Designing a nanobody against Cas6/Cse3/CasE

The surface this nanobody covers is made mostly of beta strands, with leucine, valine and alanine side chains lying beside a few charged ones. It belongs to the type I-E CRISPR-associated protein Cas6/Cse3/CasE from Pseudomonadota.

Target sequence: MKEFSIKKPASIKGYPIHRMVAALTNGAPHLWRDNGDTLTIRTAAPLDAQGLVLPEVPAGELRLFSLRACVASKVRGRHIYPPRGDHAARQAWLGKQGLRHGFEVVAVHCTSDIARVSDQSGRNFTLDATDFTGVLKVTDATAFQAALRAGVGSTGKAFGFSLLSI

Starting nanobody: QVQLQESGGGLVQAGGSLRLSCAASGTTISNYHNGWYRQAPGKEREFVATILRNRITIYADSVKGRFTISRDNAKNTVYLQMNSLKPEDTAVYYCAVILLRGNSPHYWGQGTQVTVSS

A model of the two together, with the target as the first chain:
Amino acid sequence: MKEFSIKKPASIKGYPIHRMVAALTNGAPHLWRDNGDTLTIRTAAPLDAQGLVLPEVPAGELRLFSLRACVASKVRGRHIYPPRGDHAARQAWLGKQGLRHGFEVVAVHCTSDIARVSDQSGRNFTLDATDFTGVLKVTDATAFQAALRAGVGSTGKAFGFSLLSI
Amino acid sequence: QVQLQESGGGLVQAGGSLRLSCAASGTTISNYHNGWYRQAPGKEREFVATILRNRITIYADSVKGRFTISRDNAKNTVYLQMNSLKPEDTAVYYCAVILLRGNSPHYWGQGTQVTVSS
Repeated sequence: MKEFSIKKPASIKGYPIHRMVAALTNGAPHLWRDNGDTLTIRTAAPLDAQGLVLPEVPAGELRLFSLRACVASKVRGRHIYPPRGDHAARQAWLGKQGLRHGFEVVAVHCTSDIARVSDQSGRNFTLDATDFTGVLKVTDATAFQAALRAGVGSTGKAFGFSLLSI
Repeated sequence: QVQLQESGGGLVQAGGSLRLSCAASGTTISNYHNGWYRQAPGKEREFVATILRNRITIYADSVKGRFTISRDNAKNTVYLQMNSLKPEDTAVYYCAVILLRGNSPHYWGQGTQVTVSS
């Protein structure tokens, strides 16, 4: 599993990026994040670019992190989002993710917005887009490494969510 | 070679204030995240504050509202203004440069002692 940084025009956003990443990875599992003029891709697929091996972080270590996530719960197949501006609810969600994924949130700053996205069939919908930046402490190295590979949060991976950057 | 030098520590009465400085050489600290950590005797090193490259600040809950991190890019120096000091703030304070790759503190200063008497 490696992480790649690829330049892209800042004007390219949303679904075109999803298609580009799927083509680059030949349909292999991946996470990605749009940084504006660069794109981060995390995948085991061989890319025609220089990749860096993910860091192995022992339990007890502190790391700065960032995460763009869709903060949601599912109720009868439907996503429920916290009210806009409810940063406490979003931070609580991240704390619960930490329990599952072997990290403790030591400090966090978050901002939230609505992402308007389209699927392959042209249907438009919205996702919660919360940007977290903070400090975490690893509490279970095995669970944490699995989260770096699989992502934090299950919603919106195809739209560039769930990549925990360290 | 990167060197970080803390200064401004000392003995202060509870309720008092101190300002720590971290002067850097061999790198431009504004290209990175910068942070303060502390370690009391017999305890693990703990996070105090960070200022990100984009100037967002993050604080540990125990210091929020009392401590302020800042950076002077022209002097290549990071500061920690510590107000309303408590005996629990007694520790050696370390500044760090945090590399963007891996988001880990990489360069550390030698530390400055802060002692808060009751």

All structures and binding outcomes here come from computer prediction, not measurement. Residues are numbered sequentially along each chain, without an antibody numbering scheme. Each trial alters the best design so far, called the incumbent, and is compared with it.

Trial 1. What does S104A do in the binder's CDR3 loop?

Prediction: The change is predicted to be harmless but brings no gain, so the starting design remains the incumbent. Alanine rests against target R63 just as serine does, suggesting that the hydroxyl adds little.

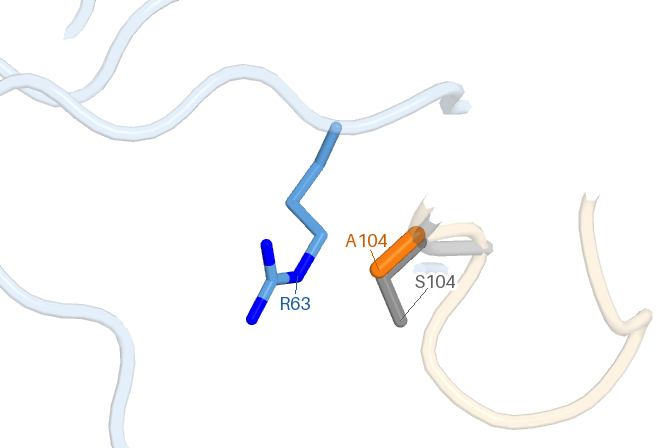
S104A beside target R63, with the old side chain gray, the new one orange and the target blue. In every panel, a dashed line is a polar contact in that particular model; only those that persist from model to model count as bonds in the text.

Trial 2. How does H106Y, also in CDR3, fare?

Prediction: Predicted affinity rises, and this design becomes the incumbent. Histidine has no steady partner, whereas tyrosine lies against target R63 and hydrogen bonds to the backbone of target L64. The pose shifts, and binder R101 and G102 lose hydrogen bonds. Tyrosine's longer reach seems to provide an anchor worth that price.

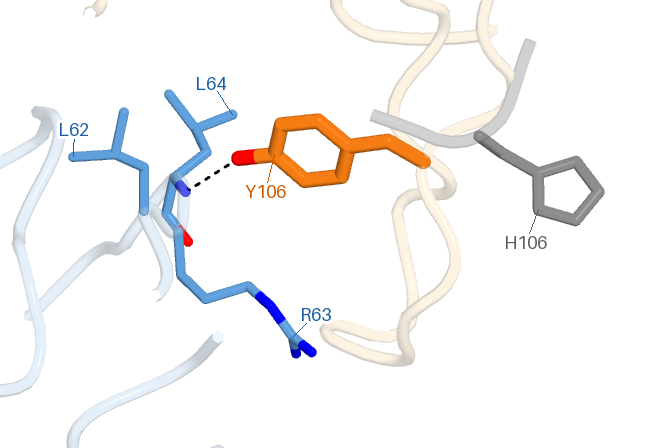
H106Y with target L62, R63 and L64.

Trial 3. What happens with G102W in CDR3?

Prediction: The modelled interaction is about as strong as before, and the incumbent stays. Glycine only grazes the target, while tryptophan spreads over target E3, L52, L54, P55 and I166 and hydrogen bonds through its backbone to R63. However, the pose shifts and the binder's CDR2 loop lets go of target H109, which may cancel the benefit.

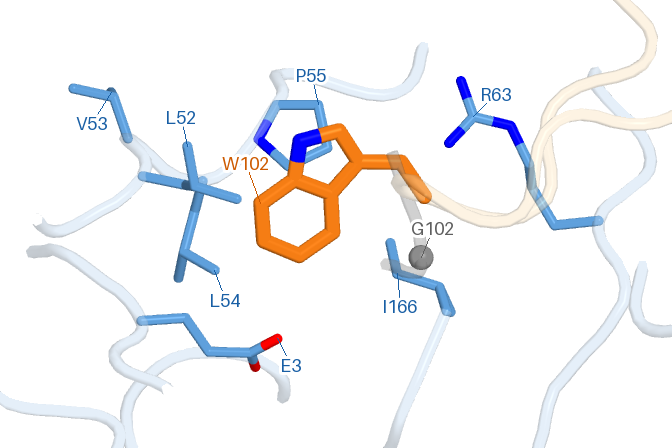
G102W among target residues including E3, L52, P55, R63 and I166.

Trial 4. What is the effect of I56L in CDR2?

Prediction: Predicted affinity holds level, so isoleucine stays. Leucine keeps the contact with target H109 and adds T133. In the shifted pose, binder G102 and N103 gain hydrogen bonds while Y106 loses its own, apparently an even exchange.

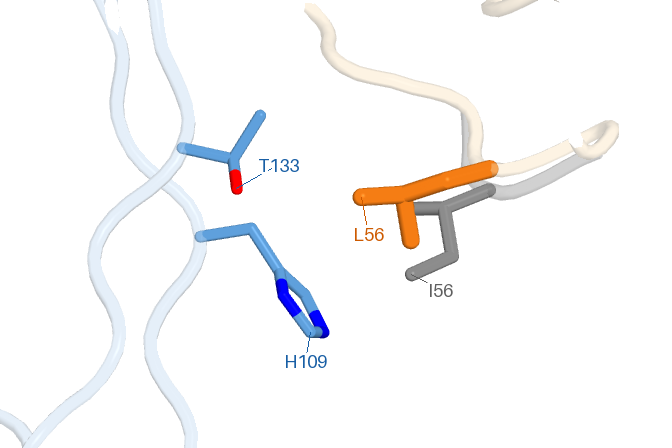
I56L with target H109 and T133.

Trial 5. What follows from Y106Q in CDR3?

Prediction: This is a poorer predicted binder, and the incumbent stands. Glutamine keeps neither tyrosine's contact with target R63 nor its bond to the L64 backbone, and the pose shifts. Glutamine can form hydrogen bonds, but it probably lacks the reach and rigid ring needed to place one here.

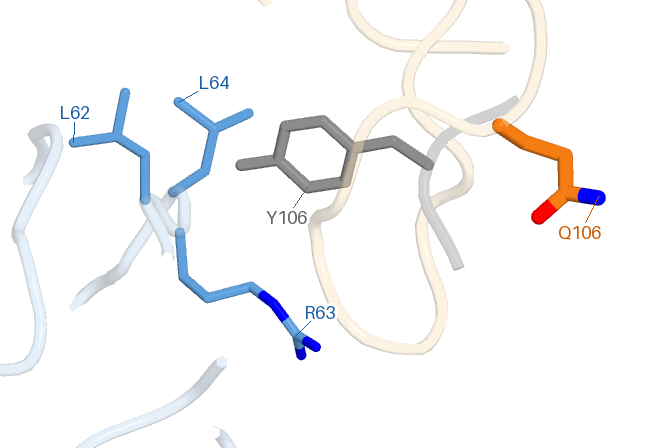
Y106Q with target L62, R63 and L64.

Trial 6. How do S104G and Y106F act together in CDR3?

Prediction: They bring a large predicted loss and are dropped. Binder position 104 has no steady contact before or after. Phenylalanine still meets target R63 but has no hydroxyl to bond with the L64 backbone. That missing bond is a plausible cause, though glycine may also loosen the loop, and the trial cannot separate the two.

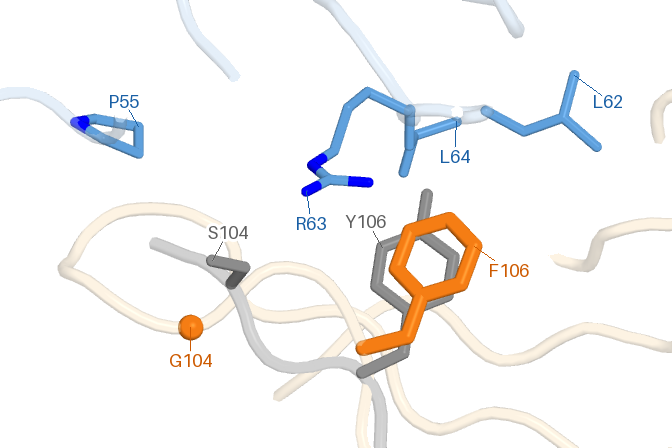
Y106F and S104G with target P55, L62, R63 and L64.

Trial 7. What about H33R in CDR1, I58T in CDR2 and N103V in CDR3?

Prediction: Predicted affinity falls steeply, leaving the incumbent in place. Beforehand, binder H33 touches target L64, binder I58 covers target A107, H109 and T133, and binder N103 skims target L52. The variant cannot be placed reliably, so its contacts are unknown. A long, charged arginine or a smaller, polar threonine may suit the strands poorly, but no single change can be blamed.

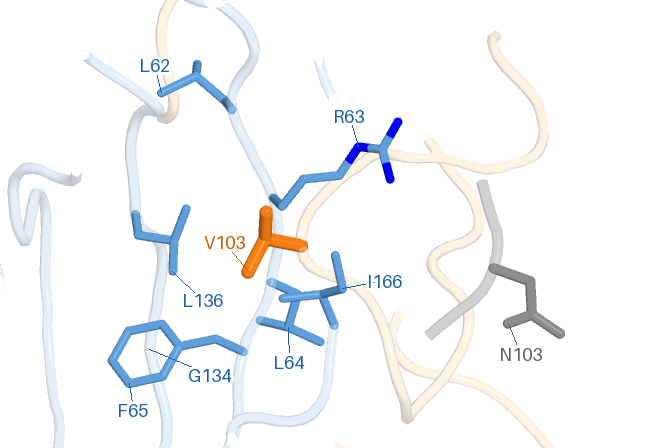
N103V, laid onto the earlier design's pose, with target residues including R63, L64, F65 and I166.

Trial 8. What does R101G do in CDR3?

Prediction: The modelled interaction gets stronger, making this the incumbent. Arginine only brushes target E3, S5 and I166, and glycine likewise brushes E3 and I166, so contacts do not explain the gain. Shedding a bulky, little-used side chain may let the loop settle more easily.

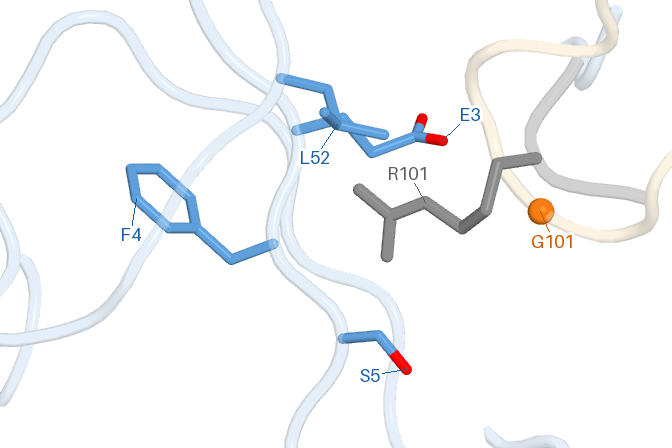
R101G with target E3, F4, S5 and L52.

Trial 9. How does the binder respond to T50L and L52R in CDR2?

Prediction: The pair is predicted to be very harmful and is set aside. Leucine at 50 presses on target L64, which threonine hardly reaches. Arginine at 52 keeps the contact with target T133 and adds a hydrogen bond there, but leaves L64. Meanwhile, binder Y106 loses its hold on target R63 and L64. Disturbing that anchor may outweigh the new contacts.

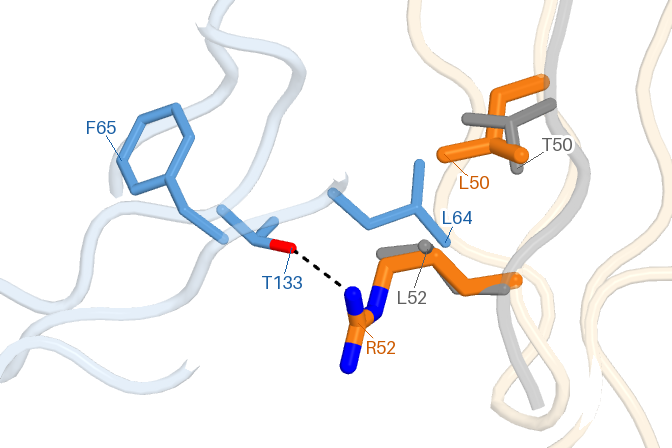
Binder L52R and T50L with target L64, F65 and T133.

Trial 10. What comes of G102N in CDR3?

Prediction: There is no clear predicted gain or loss, and the incumbent stays. Glycine's faint contact with target P55 gives way to asparagine lying against target E3. With no accompanying hydrogen bond, this polar contact seems to be worth little.

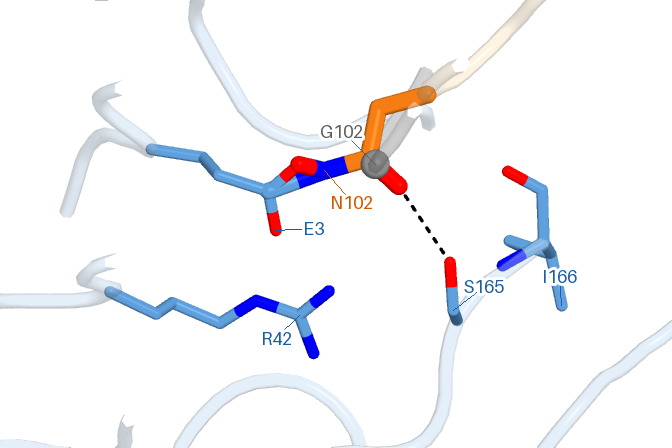
G102N with target E3, R42, S165 and I166.

Trial 11. And its CDR3 neighbor, N103T?

Prediction: Predicted affinity is essentially unchanged, so asparagine stays. It skims target V53, P55 and R63, while threonine skims target L52 and V53. Neither engages firmly, which probably explains the tolerance.

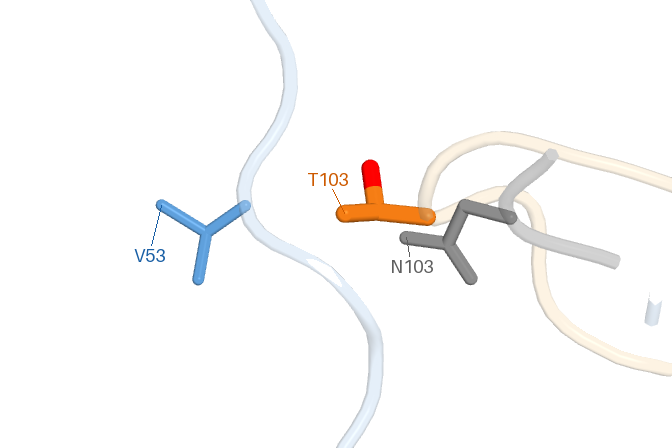
N103T near target V53, with the old binder laid onto the new pose.

Trial 12. What happens when I56V in CDR2 accompanies Y106G in CDR3?

Prediction: The result is a far poorer predicted binder, and neither change is kept. In the incumbent, I56 touches target H109, while Y106 holds target R63 and the L64 backbone. The variant's position on the target is uncertain. Given trial 5, removing tyrosine is the likelier cause, although the shorter valine may contribute.

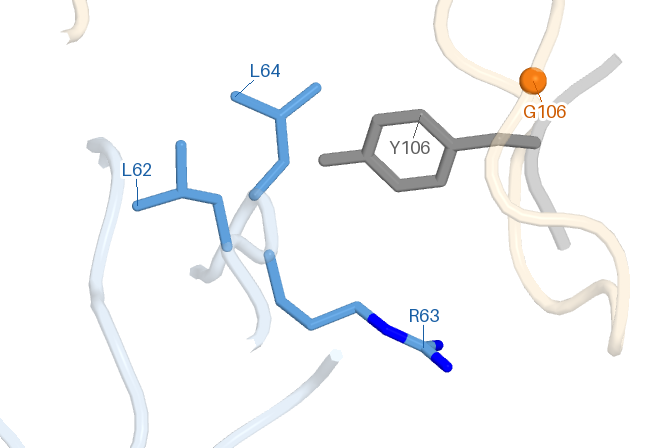
Y106G with target L62, R63 and L64.

Trial 13. How do L100I and G102P fare in CDR3?

Prediction: Together they are predicted to be helpful, and both enter the incumbent. Leucine at 100 has no steady contact, but isoleucine nestles against target L64, F65, S165 and I166. Proline meets target E3 and L52, where glycine only grazed P55. Covering nonpolar surface and stiffening the loop could both help, and neither change is tested alone.

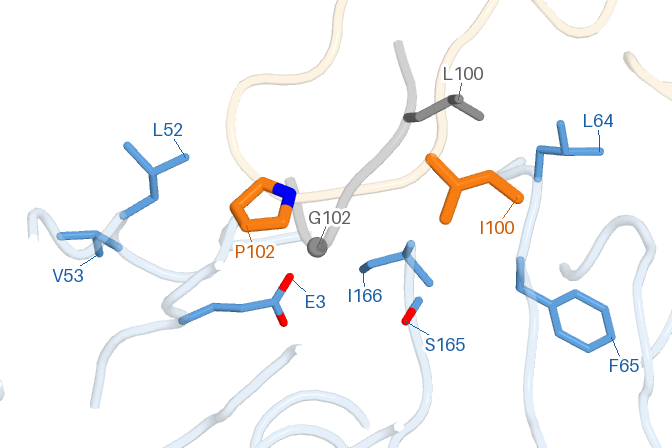
L100I and G102P with target residues including E3, L52, L64, F65 and I166.

Trial 14. What results from I29L and H33D in CDR1 with R55G in CDR2?

Prediction: The modelled interaction gets much weaker, so the incumbent stands. Binder positions 29 and 55 have no steady target contact in either design. Histidine at 33 rests on target L64, whereas aspartate only skirts L64, T133 and G134 in a different pose. The changes may reshape the loops, but the contacts do not identify a culprit.

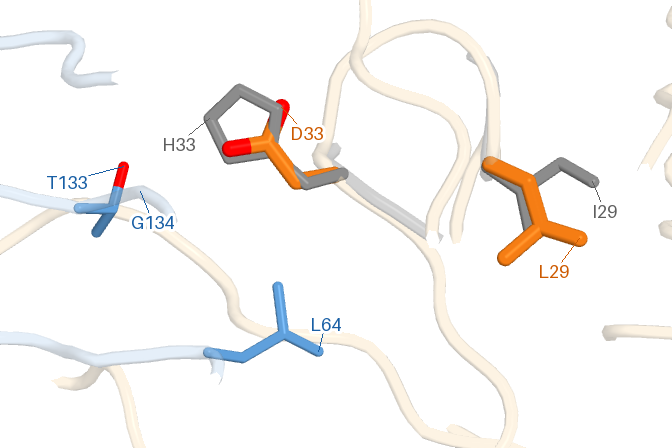
H33D and I29L with target L64, T133 and G134, the old binder laid onto the new pose.

Trial 15. What does H33D do alone?

Prediction: It is predicted to be harmless, though it does not displace the incumbent. Aspartate sits against target L64 as histidine does. The loss in trial 14 therefore appears to require I29L, R55G or both, perhaps in combination with the aspartate.

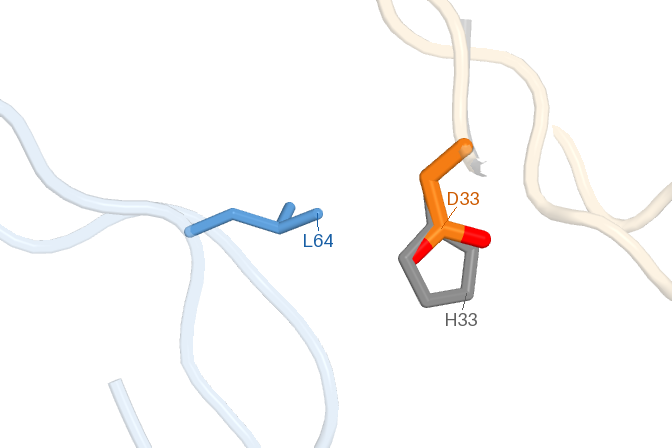
H33D beside target L64.

Trial 16. What about L52K and I58T in CDR2 with Y106F in CDR3?

Prediction: Predicted affinity falls sharply, and all are discarded. In the incumbent, binder L52 touches target T133, binder I58 touches target A107 and H109, and Y106 hydrogen bonds to target R63 and the L64 backbone. No dependable arrangement emerges for the variant. Making CDR2 more polar and removing the tyrosine hydroxyl are both plausible causes.

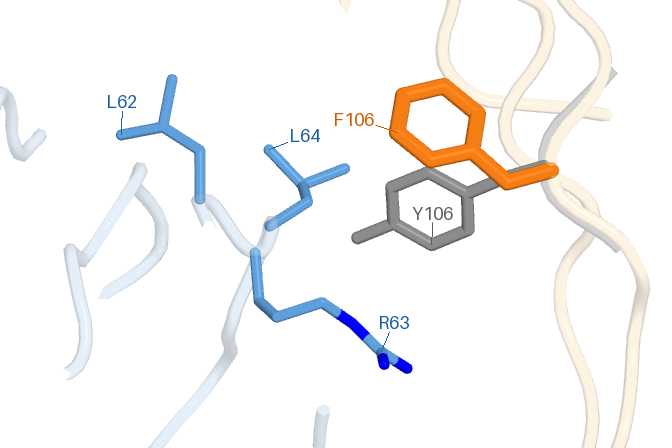
Y106F, laid onto the earlier design's pose, with target L62, R63 and L64.

Trial 17. How do L52F in CDR2 and N103V in CDR3 act together?

Prediction: The predicted loss is large, and the incumbent stays. Phenylalanine keeps target T133 and adds L64 and G134, while valine touches target L52 as asparagine does. Elsewhere, binder I100 loses target L64 and F65, and binder I58 trades target H109 for G134. The larger ring may crowd the packing around L64, though an effect of valine cannot be excluded.

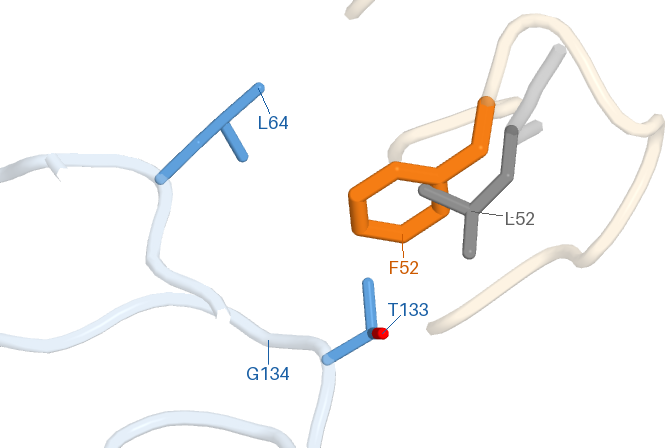
Binder L52F with target L64, T133 and G134.

Trial 18. What happens with H33D in CDR1 plus L99R and P105F in CDR3?

Prediction: This is a better predicted binder and becomes the incumbent. Position 33 stays against target L64, and positions 99 and 105 have no steady contact before or after. Binder L52 gains target L64, I58 gains target T133, I100 trades target S165 for S66, and P102 leaves target L52. Since H33D alone is neutral, the gain probably involves one or both CDR3 changes, acting indirectly through loop shape.

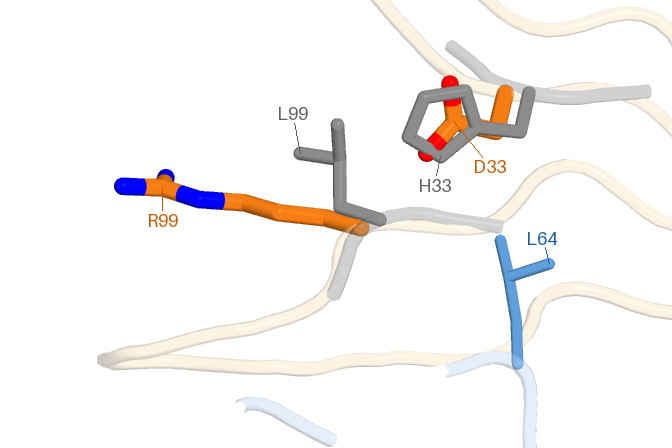
H33D and L99R with target L64.

The best design overall comes from trial 18 and carries H33D, L99R, L100I, R101G, G102P, P105F and H106Y. It is a far better predicted binder than the starting nanobody, and its interface is modelled with confidence.

Final nanobody: QVQLQESGGGLVQAGGSLRLSCAASGTTISNYDNGWYRQAPGKEREFVATILRNRITIYADSVKGRFTISRDNAKNTVYLQMNSLKPEDTAVYYCAVIRIGPNSFYYWGQGTQVTVSS

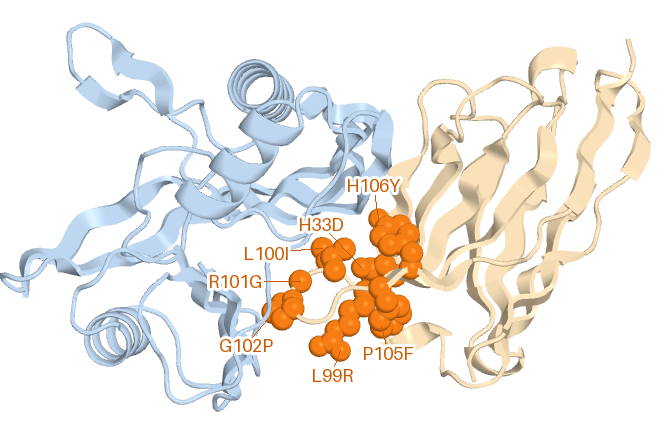
The whole final complex, with the target pale blue, the binder pale orange and side chains that differ from the start as orange spheres.

What does this target want from a binder? The predictions favor close, mostly nonpolar packing around target L64, which binder D33, L52, I98 and I100 all touch. The clearest preference is for tyrosine at binder 106, lying against target R63 and hydrogen bonding to the L64 backbone. They also favor glycine at 101, whose backbone bonds to that of target I166 in the final design, flanked by isoleucine at 100 and proline at 102.

In CDR2, the favored design keeps medium-sized aliphatic side chains at 52, 56 and 58, over target T133, H109 and A107. Its framework supplies aromatic Y37 against target L62, aromatic F47 against target V106, A107 and V135, and acidic E44 in a salt bridge with target K137, although no trial tests these positions.

The predictions argue against replacing Y106 and, less certainly because the changes came in groups, against positively charged or bulky residues at binder 52 and threonine at 58. Extra contact alone, as with tryptophan at 102, does not ensure a predicted gain. The favored changes are those that keep both the tyrosine anchor and the packing on the strands.